# Substitutions in a minibinder against a pyridoxamine 5'-phosphate oxidase family protein

The target is a pyridoxamine 5'-phosphate oxidase family protein from an Actinomycetes bacterium.

Target sequence: MSVKAKPGTSRQAVGSKMGEMLTPSLFHVGCPILETMAKWSVFESEAPALAAKIRSRFEGHPHHILGTLDSAGAPRLSGLNVFFNEGVVWFGSMPSALKSLDIKRDPRVSLHSATLSEELDGGDARISGLARELPAESARAWRPENPSDGEFFQIDVQKAHIVEVADEQLVITMWDAENGLRIVQRQ

Starting binder: SEEEEEEEFEKLAYAVLSFFEWEGVDVDSDDIDEYLLEVANEYEEAGLPELAQLARDYAKVWNEGFSKESLEVLKEVYEKLKEKNPWFFKQFD

Here is the predicted structure of the unmutated complex.
Amino acid sequence: MSVKAKPGTSRQAVGSKMGEMLTPSLFHVGCPILETMAKWSVFESEAPALAAKIRSRFEGHPHHILGTLDSAGAPRLSGLNVFFNEGVVWFGSMPSALKSLDIKRDPRVSLHSATLSEELDGGDARISGLARELPAESARAWRPENPSDGEFFQIDVQKAHIVEVADEQLVITMWDAENGLRIVQRQ
Amino acid sequence: SEEEEEEEFEKLAYAVLSFFEWEGVDVDSDDIDEYLLEVANEYEEAGLPELAQLARDYAKVWNEGFSKESLEVLKEVYEKLKEKNPWFFKQFD
Repeated sequence: MSVKAKPGTSRQAVGSKMGEMLTPSLFHVGCPILETMAKWSVFESEAPALAAKIRSRFEGHPHHILGTLDSAGAPRLSGLNVFFNEGVVWFGSMPSALKSLDIKRDPRVSLHSATLSEELDGGDARISGLARELPAESARAWRPENPSDGEFFQIDVQKAHIVEVADEQLVITMWDAENGLRIVQRQ
Repeated sequence: SEEEEEEEFEKLAYAVLSFFEWEGVDVDSDDIDEYLLEVANEYEEAGLPELAQLARDYAKVWNEGFSKESLEVLKEVYEKLKEKNPWFFKQFD
């Protein structure tokens, strides 16, 4: 298990050298796993080729899959449309949709592109992170056809990847906010 | 005719089923009516009694199957869900 602080966050290193009395700052925060998040624009600036592929995969088809957590903490898979504007990846829902209720309870989400064929045409893309409310004014400015009573969310990205087939090999290109870009190839 | 009514029932039932699948209801099980009732409880607890009732009405339609009575309930469920989310139901126009 890795316990991490965001870059630029003031990490108070309270080492064991302080006379054997130590309250570890990471444990005191009450979060045994601290995940680093980034806006889509930060991910895009750090891994522009990957971000472009992921964006293209989601923009090339209207319907995708969102994972949220229900009231019992079990996974729920629901449909959504995904959009990209002004450095933000976002989606909307009808008012008080189940996905909206889930996100307001627990913001952890995972977004997966729809599977179109066995050949992974355009790749299978995934974005995971935390959803938070997006002002309706922003969503309507970007897509005026949004319903006036819709609810909107943006995703702060923890990790993202695309799975592709190239030269009969499975190629996984991934990024996470802590460790950056990585590529894995399998046969 | 009854054949036309049964065909309409099947088309509307598919559209409403697709809506609840989009919402995240597990639609690939013989227990879908039980899942719809669980969703209705979630809507009720969130203060959404109209959505709760629509989920309950569809669960009843699912359990009863085609009849003139269930078709009329299904039509009402379809129209009310379409009113709330016209963009989703556009694909079924």

Every structure and every verdict on binding here comes from prediction, not measurement.

## Glu21 to Asp, Ala46 to Leu

Binder Glu21 grazes target Leu77, and Ala46 rests against target Leu101. What happens when the first shrinks and the second grows?

Prediction: The design underperforms the starting binder in silico by a wide margin. No reliable pose emerges. Leucine may crowd Leu101, though either substitution could be responsible.

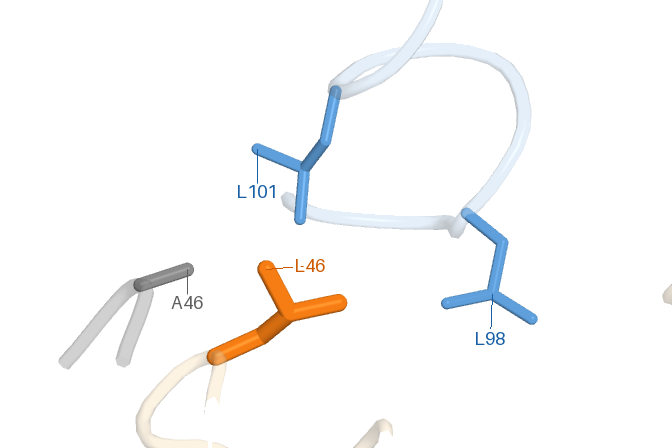
Ala46 to Leu near target Leu98 and Leu101, with the old side chain gray, the new one orange and target residues blue. These views use one predicted model apiece and draw its polar contacts as dashes; the text goes by what most predictions agree on, which may be fewer bonds.

## Glu42 to Arg, Tyr43 to Met

Binder Glu42 forms a salt bridge with target Arg76 but lies near the like-charged Asp102. Both it and binder Tyr43 touch target Leu98. How do arginine and methionine compare?

Prediction: In silico, the pair badly underperforms the incumbent, still the starting binder. Its placement is uncertain. Arg42 would plausibly repel Arg76, while methionine gives up a broad aromatic surface.

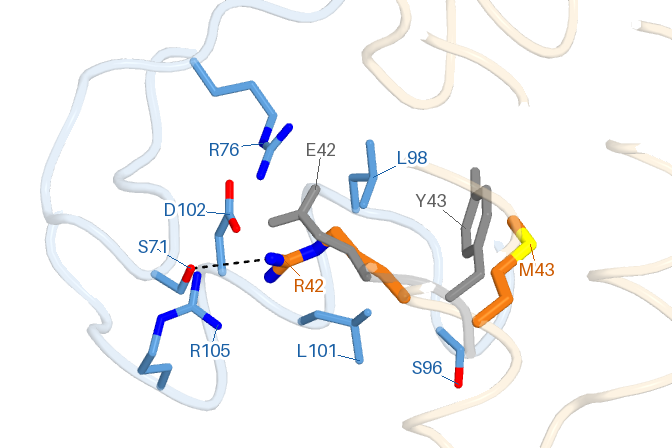
Glu42 to Arg and Tyr43 to Met, with target residues including Arg76, Leu98 and Asp102.

## Ile32 to Phe, Leu48 to Asp

Binder Ile32 makes no lasting target contact, while Leu48, in a loop, leans on target Ser96. What do a ring and an acid do here?

Prediction: This design far outperforms the incumbent in silico and replaces it, carrying both substitutions forward. Asp48 keeps the contact and adds a hydrogen bond to Ser96, a likely benefit beside a polar residue. Phe32 stays off the interface but could contribute through the fold.

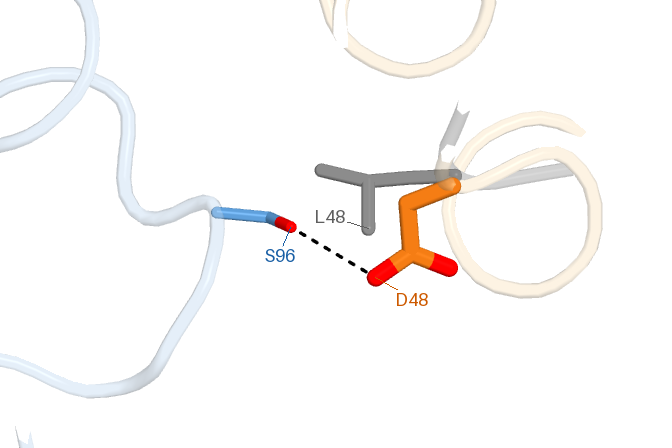
Leu48 to Asp beside target Ser96.

## Glu23 to Lys, Leu51 to Gln

Binder Glu23 lies against target Met94, Ala97 and Leu98, hydrogen bonding to the Leu98 backbone. Binder Leu51 brushes target Met94 and Ser96. Can lysine and glutamine stand in?

Prediction: The design underperforms heavily in silico. It finds no dependable pose. Lysine cannot accept a hydrogen bond as glutamate can, and a polar Gln51 might unsettle the binder's packing.

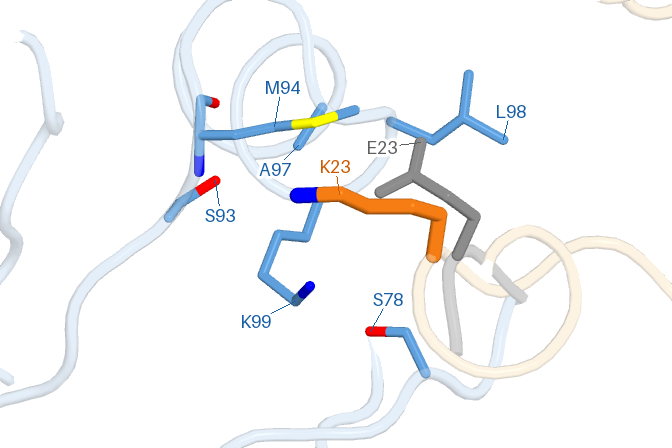
Glu23 to Lys, laid onto the incumbent's pose near target Met94, Ala97 and Leu98.

## Phe19 to Ala, Ala46 to Asp

Binder Phe19 touches target Met94, and Ala46 meets target Leu101. What follows from removing the ring and adding a charge?

Prediction: Severe underperformance follows in silico. The binder cannot be placed with confidence. Ala19 may leave a cavity, and Asp46 would put a charge against a hydrophobic side chain.

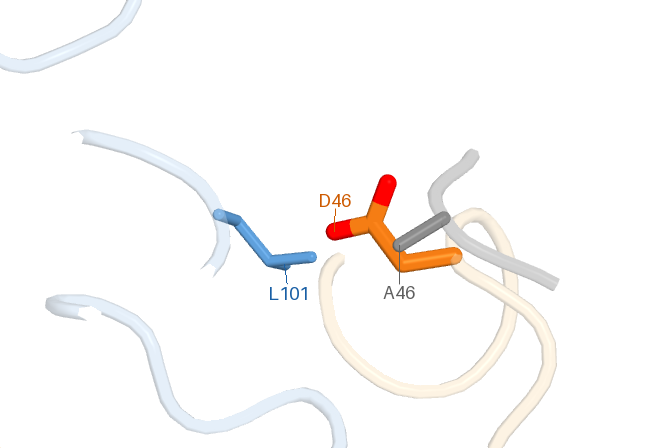
Ala46 to Asp beside target Leu101.

## Glu23 to Val, Trp87 to Arg

Binder Glu23 hydrogen bonds to the target's Leu98 backbone, and Trp87 sits against target Asn81. How do valine and arginine fare?

Prediction: They greatly underperform in silico. The binder adopts a different pose, with Val23 against target Ser96 and Ala97 and a backbone-to-backbone hydrogen bond to Leu98. Arg87 touches target Pro147 and forms a salt bridge with Asp149. These contacts apparently cannot replace the earlier arrangement.

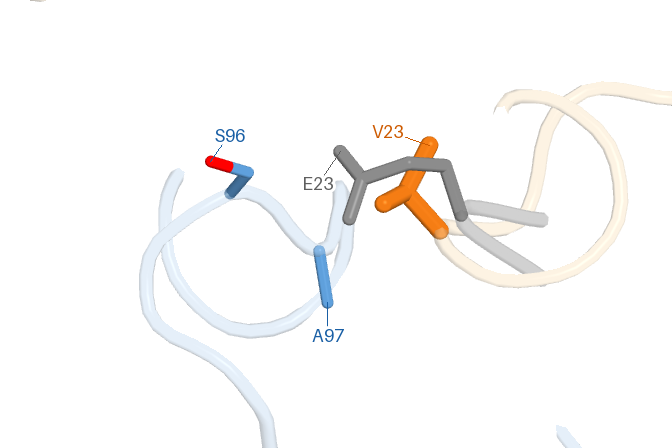
Glu23 to Val near target Ser96 and Ala97, with the old binder laid onto the new pose.

## Glu23 to Trp, Asp48 to Asn

Binder Glu23 and Asp48 hydrogen bond to the target's Leu98 backbone and Ser96, respectively. What if both become neutral?

Prediction: In silico, the design underperforms by a long way. No convincing pose appears. Asparagine can still hydrogen bond, so bulky tryptophan is the likelier cause, though neither is tested alone.

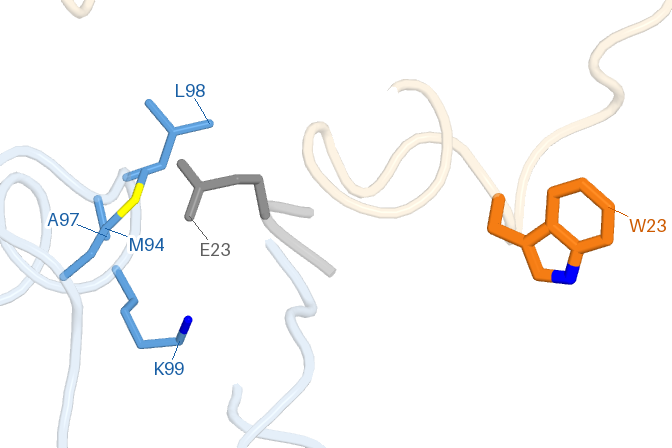
Glu23 to Trp, laid onto the incumbent's pose near target Met94, Ala97 and Leu98.

## Glu42 to Asp, Leu51 to Val

Binder Glu42 reaches target Arg76 and Leu98, while Leu51 skims target Met94 and Ser96. What does shortening both do?

Prediction: The shorter pair sharply underperforms in silico. The pose shifts, Asp42 loses the salt bridge, and Val51 drifts out of contact. Binder Val39 leaves target Leu98, while Ala46 gains a backbone hydrogen bond to Ser96. The smaller side chains may seat the helices differently.

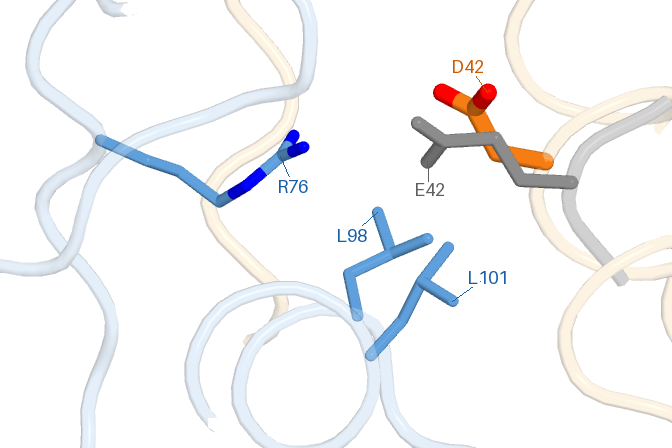
Glu42 to Asp near target Arg76, Leu98 and Leu101, with the old binder laid onto the new pose.

## Gly24 to Tyr, Trp87 to His

Binder Gly24, in a loop, lightly touches the target strand at Arg76, Leu77 and Ser78. Binder Trp87 contacts target Asn81. How do tyrosine and histidine perform?

Prediction: This design underperforms markedly in silico. In a different pose, Tyr24 meets target Ser78 and Gly79, and His87 meets Pro147. The earlier pose may lack room for a side chain at 24.

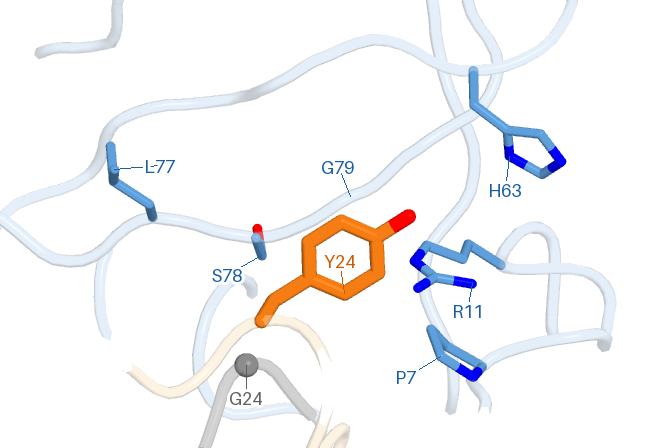
Gly24 to Tyr near target Leu77, Ser78 and Gly79, with the old binder laid onto the new pose.

## Phe19 to Ile, Tyr43 to Trp

Binder Phe19 and Tyr43 lie against target Met94 and Leu98, respectively. Do other hydrophobic shapes fit?

Prediction: The result is a large underperformance in silico. Trp43 keeps Leu98 and hydrogen bonds to the target's Ser96 backbone, but Ile19 loses Met94 and binder Glu42 loses Leu98. The larger ring may displace its neighbor.

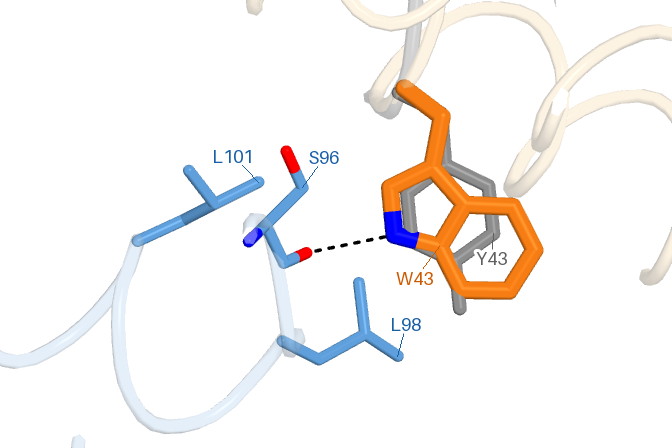
Tyr43 to Trp among target Ser96, Leu98 and Leu101.

## Glu23 to Asn, Leu51 to Met

Binder Glu23 reaches the target's Leu98 backbone, and Leu51 sits at the edge of target Met94. Will an amide and a flexible hydrophobe serve?

Prediction: In silico, they underperform the incumbent substantially. The pose is unresolved. Asparagine may be too short for glutamate's hydrogen bond, although Met51 could share the blame.

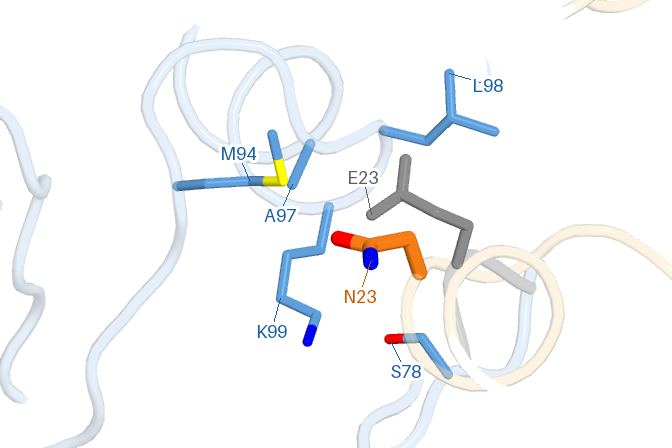
Glu23 to Asn near target Met94, Ala97 and Leu98.

## Phe19 to Leu, Glu42 to Asp

Binder Phe19 contacts target Met94, and Glu42 pairs with target Arg76. What happens with a smaller residue at each?

Prediction: The design roughly matches the incumbent in silico and is not carried forward. Leu19 loses Met94, and Asp42 loses the salt bridge, only grazing target Leu98 and Leu101. Neither lost contact seems essential, which casts suspicion on Val51 in the earlier Asp42 design.

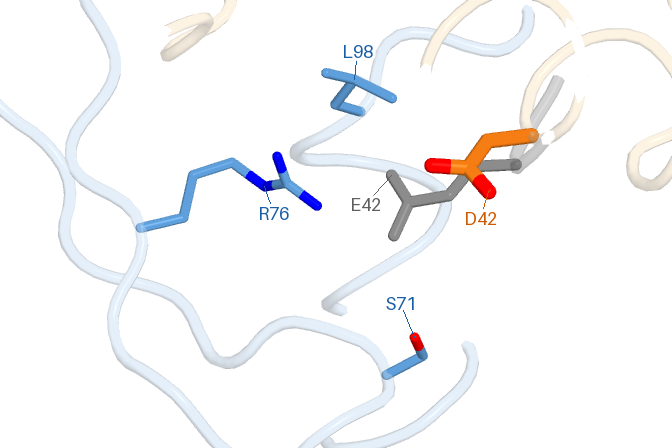
Glu42 to Asp near target Ser71, Arg76 and Leu98.

## Gly24 to Ala, Leu51 to Phe

Binder Gly24 skirts target Arg76 through Ser78, and Leu51 brushes target Met94 and Ser96. What does extra bulk bring?

Prediction: It brings a steep underperformance in silico. No trustworthy pose results. The loop may need glycine's flexibility, or Phe51 may crowd its surroundings.

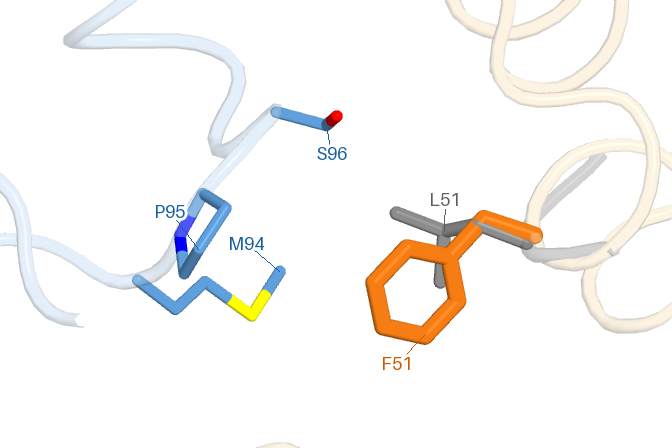
Leu51 to Phe, laid onto the incumbent's pose near target Met94, Pro95 and Ser96.

## Leu17 to Asp, Trp87 to Tyr

Binder Leu17 has no persistent target contact, and Trp87 leans on target Asn81. How do aspartate and tyrosine compare?

Prediction: The design plainly outperforms in silico and becomes the incumbent, with both substitutions retained. Asp17 stays off the interface, and Tyr87 only grazes target Asn81 and Arg143. Binder Trp22 now touches Asn81, perhaps because the smaller ring makes room. Binder Glu42 also sits near target Asp102 again, so the contacts explain the gain only partly.

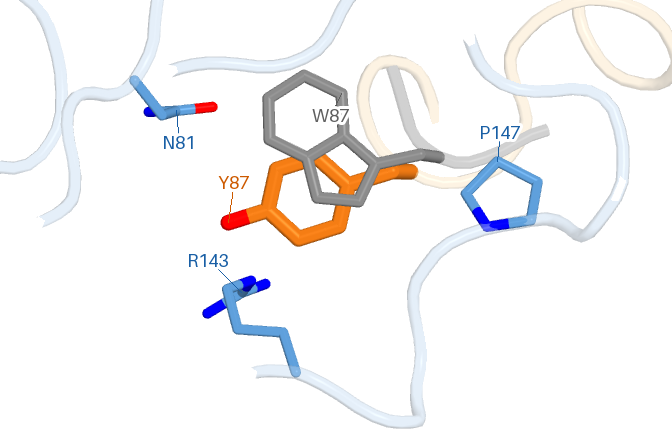
Trp87 to Tyr near target Asn81, Arg143 and Pro147.

## Ala46 to Val, Asp48 to Gln

Binder Ala46 touches target Leu101, and Asp48 hydrogen bonds to target Ser96. What if each grows a little?

Prediction: The enlarged pair strongly underperforms the incumbent in silico. Both interactions survive, and binder Leu51 gains firmer contact with target Met94, so the contacts do not explain the loss.

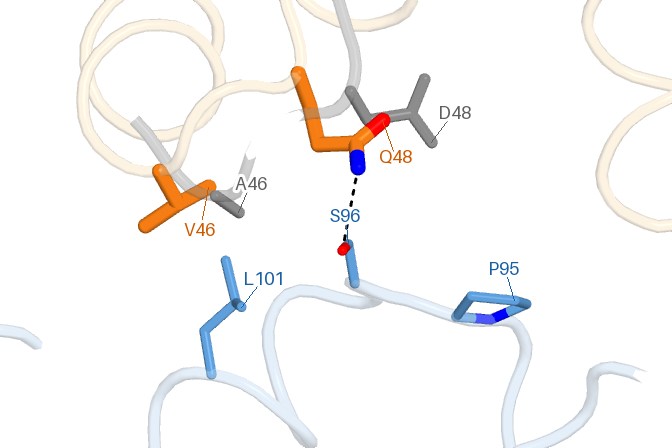
Ala46 to Val and Asp48 to Gln near target Pro95, Ser96 and Leu101.

## Tyr43 to His, Gln91 to Glu

Binder Tyr43 covers target Ser96 and Leu98, while Gln91 just reaches target His63. What do a smaller ring and an added charge do?

Prediction: In silico, this design underperforms by a large margin. The pose shifts, with His43 keeping Leu98 and hydrogen bonding to the Ser96 backbone, and Glu91 still grazing His63. Histidine may cover Leu98 less well than tyrosine.

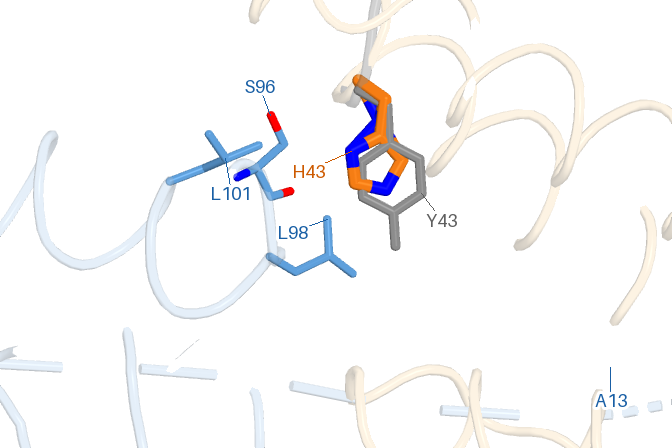
Tyr43 to His near target Ser96, Leu98 and Leu101, with the old binder laid onto the new pose.

## Glu42 to Asp, Leu51 to Lys

Binder Glu42 pairs with target Arg76, and Leu51 skims target Met94 through Ser96. How does a shorter acid fare alongside lysine?

Prediction: The design underperforms in silico, clearly though not drastically. In a shifted pose, Asp42 keeps the salt bridge, Lys51 hydrogen bonds to the target's Pro95 backbone, and binder Glu45 pairs with target Arg105. Binder Trp22 loses Asn81 and Ala46 loses Leu101, which may outweigh the polar gains.

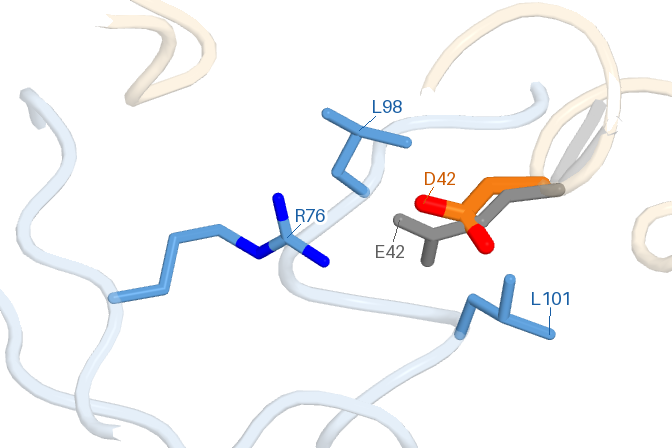
Glu42 to Asp near target Arg76, Leu98 and Leu101, with the old binder laid onto the new pose.

## What this target wants

The best design carries Leu17 to Asp, Ile32 to Phe, Leu48 to Asp and Trp87 to Tyr. It far outperforms the starting binder in silico, with a confidently predicted interface.

Best binder: SEEEEEEEFEKLAYAVDSFFEWEGVDVDSDDFDEYLLEVANEYEEAGDPELAQLARDYAKVWNEGFSKESLEVLKEVYEKLKEKNPYFFKQFD

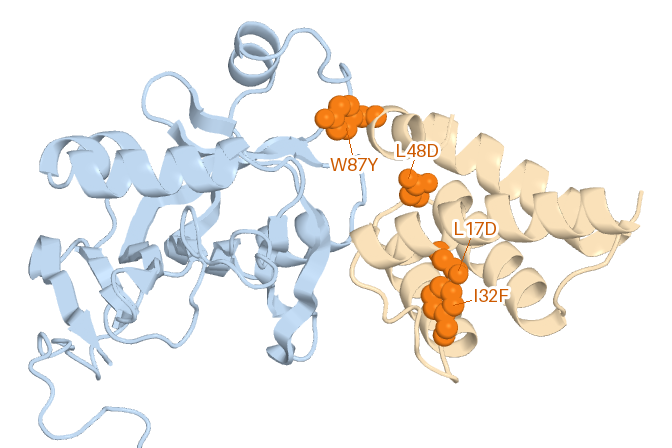
The whole complex, with the target pale blue, the binder pale orange and the substituted side chains as orange spheres.

Because substitutions come in pairs, preferences at single positions are inferences. The predictions favor binder Trp22, never varied here, against target His63, Gly79, Leu80 and Asn81, with a backbone hydrogen bond to Gly79. They also favor glutamate at binder 23, long enough to lie along target Met94 and Ala97 and hydrogen bond to the Leu98 backbone.

Around target Leu98 and Leu101, the favored binder surface is hydrophobic: Val39, aromatic Tyr43 and small Ala46. Binder 42 suits an acid facing target Arg76, although the salt bridge appears dispensable, and Asp48 suits target Ser96. Binder Phe19 and Asn85 contact target Met94, with leucine apparently tolerated at 19. Tyrosine is favored at 87, at least alongside Asp17.

The predictions argue against replacing binder Glu23, Gly24 or Leu51, enlarging Ala46, or pointing a positive charge at target Arg76. Extra hydrogen bonds and salt bridges bring no predicted advantage in the designs that move away from this pose.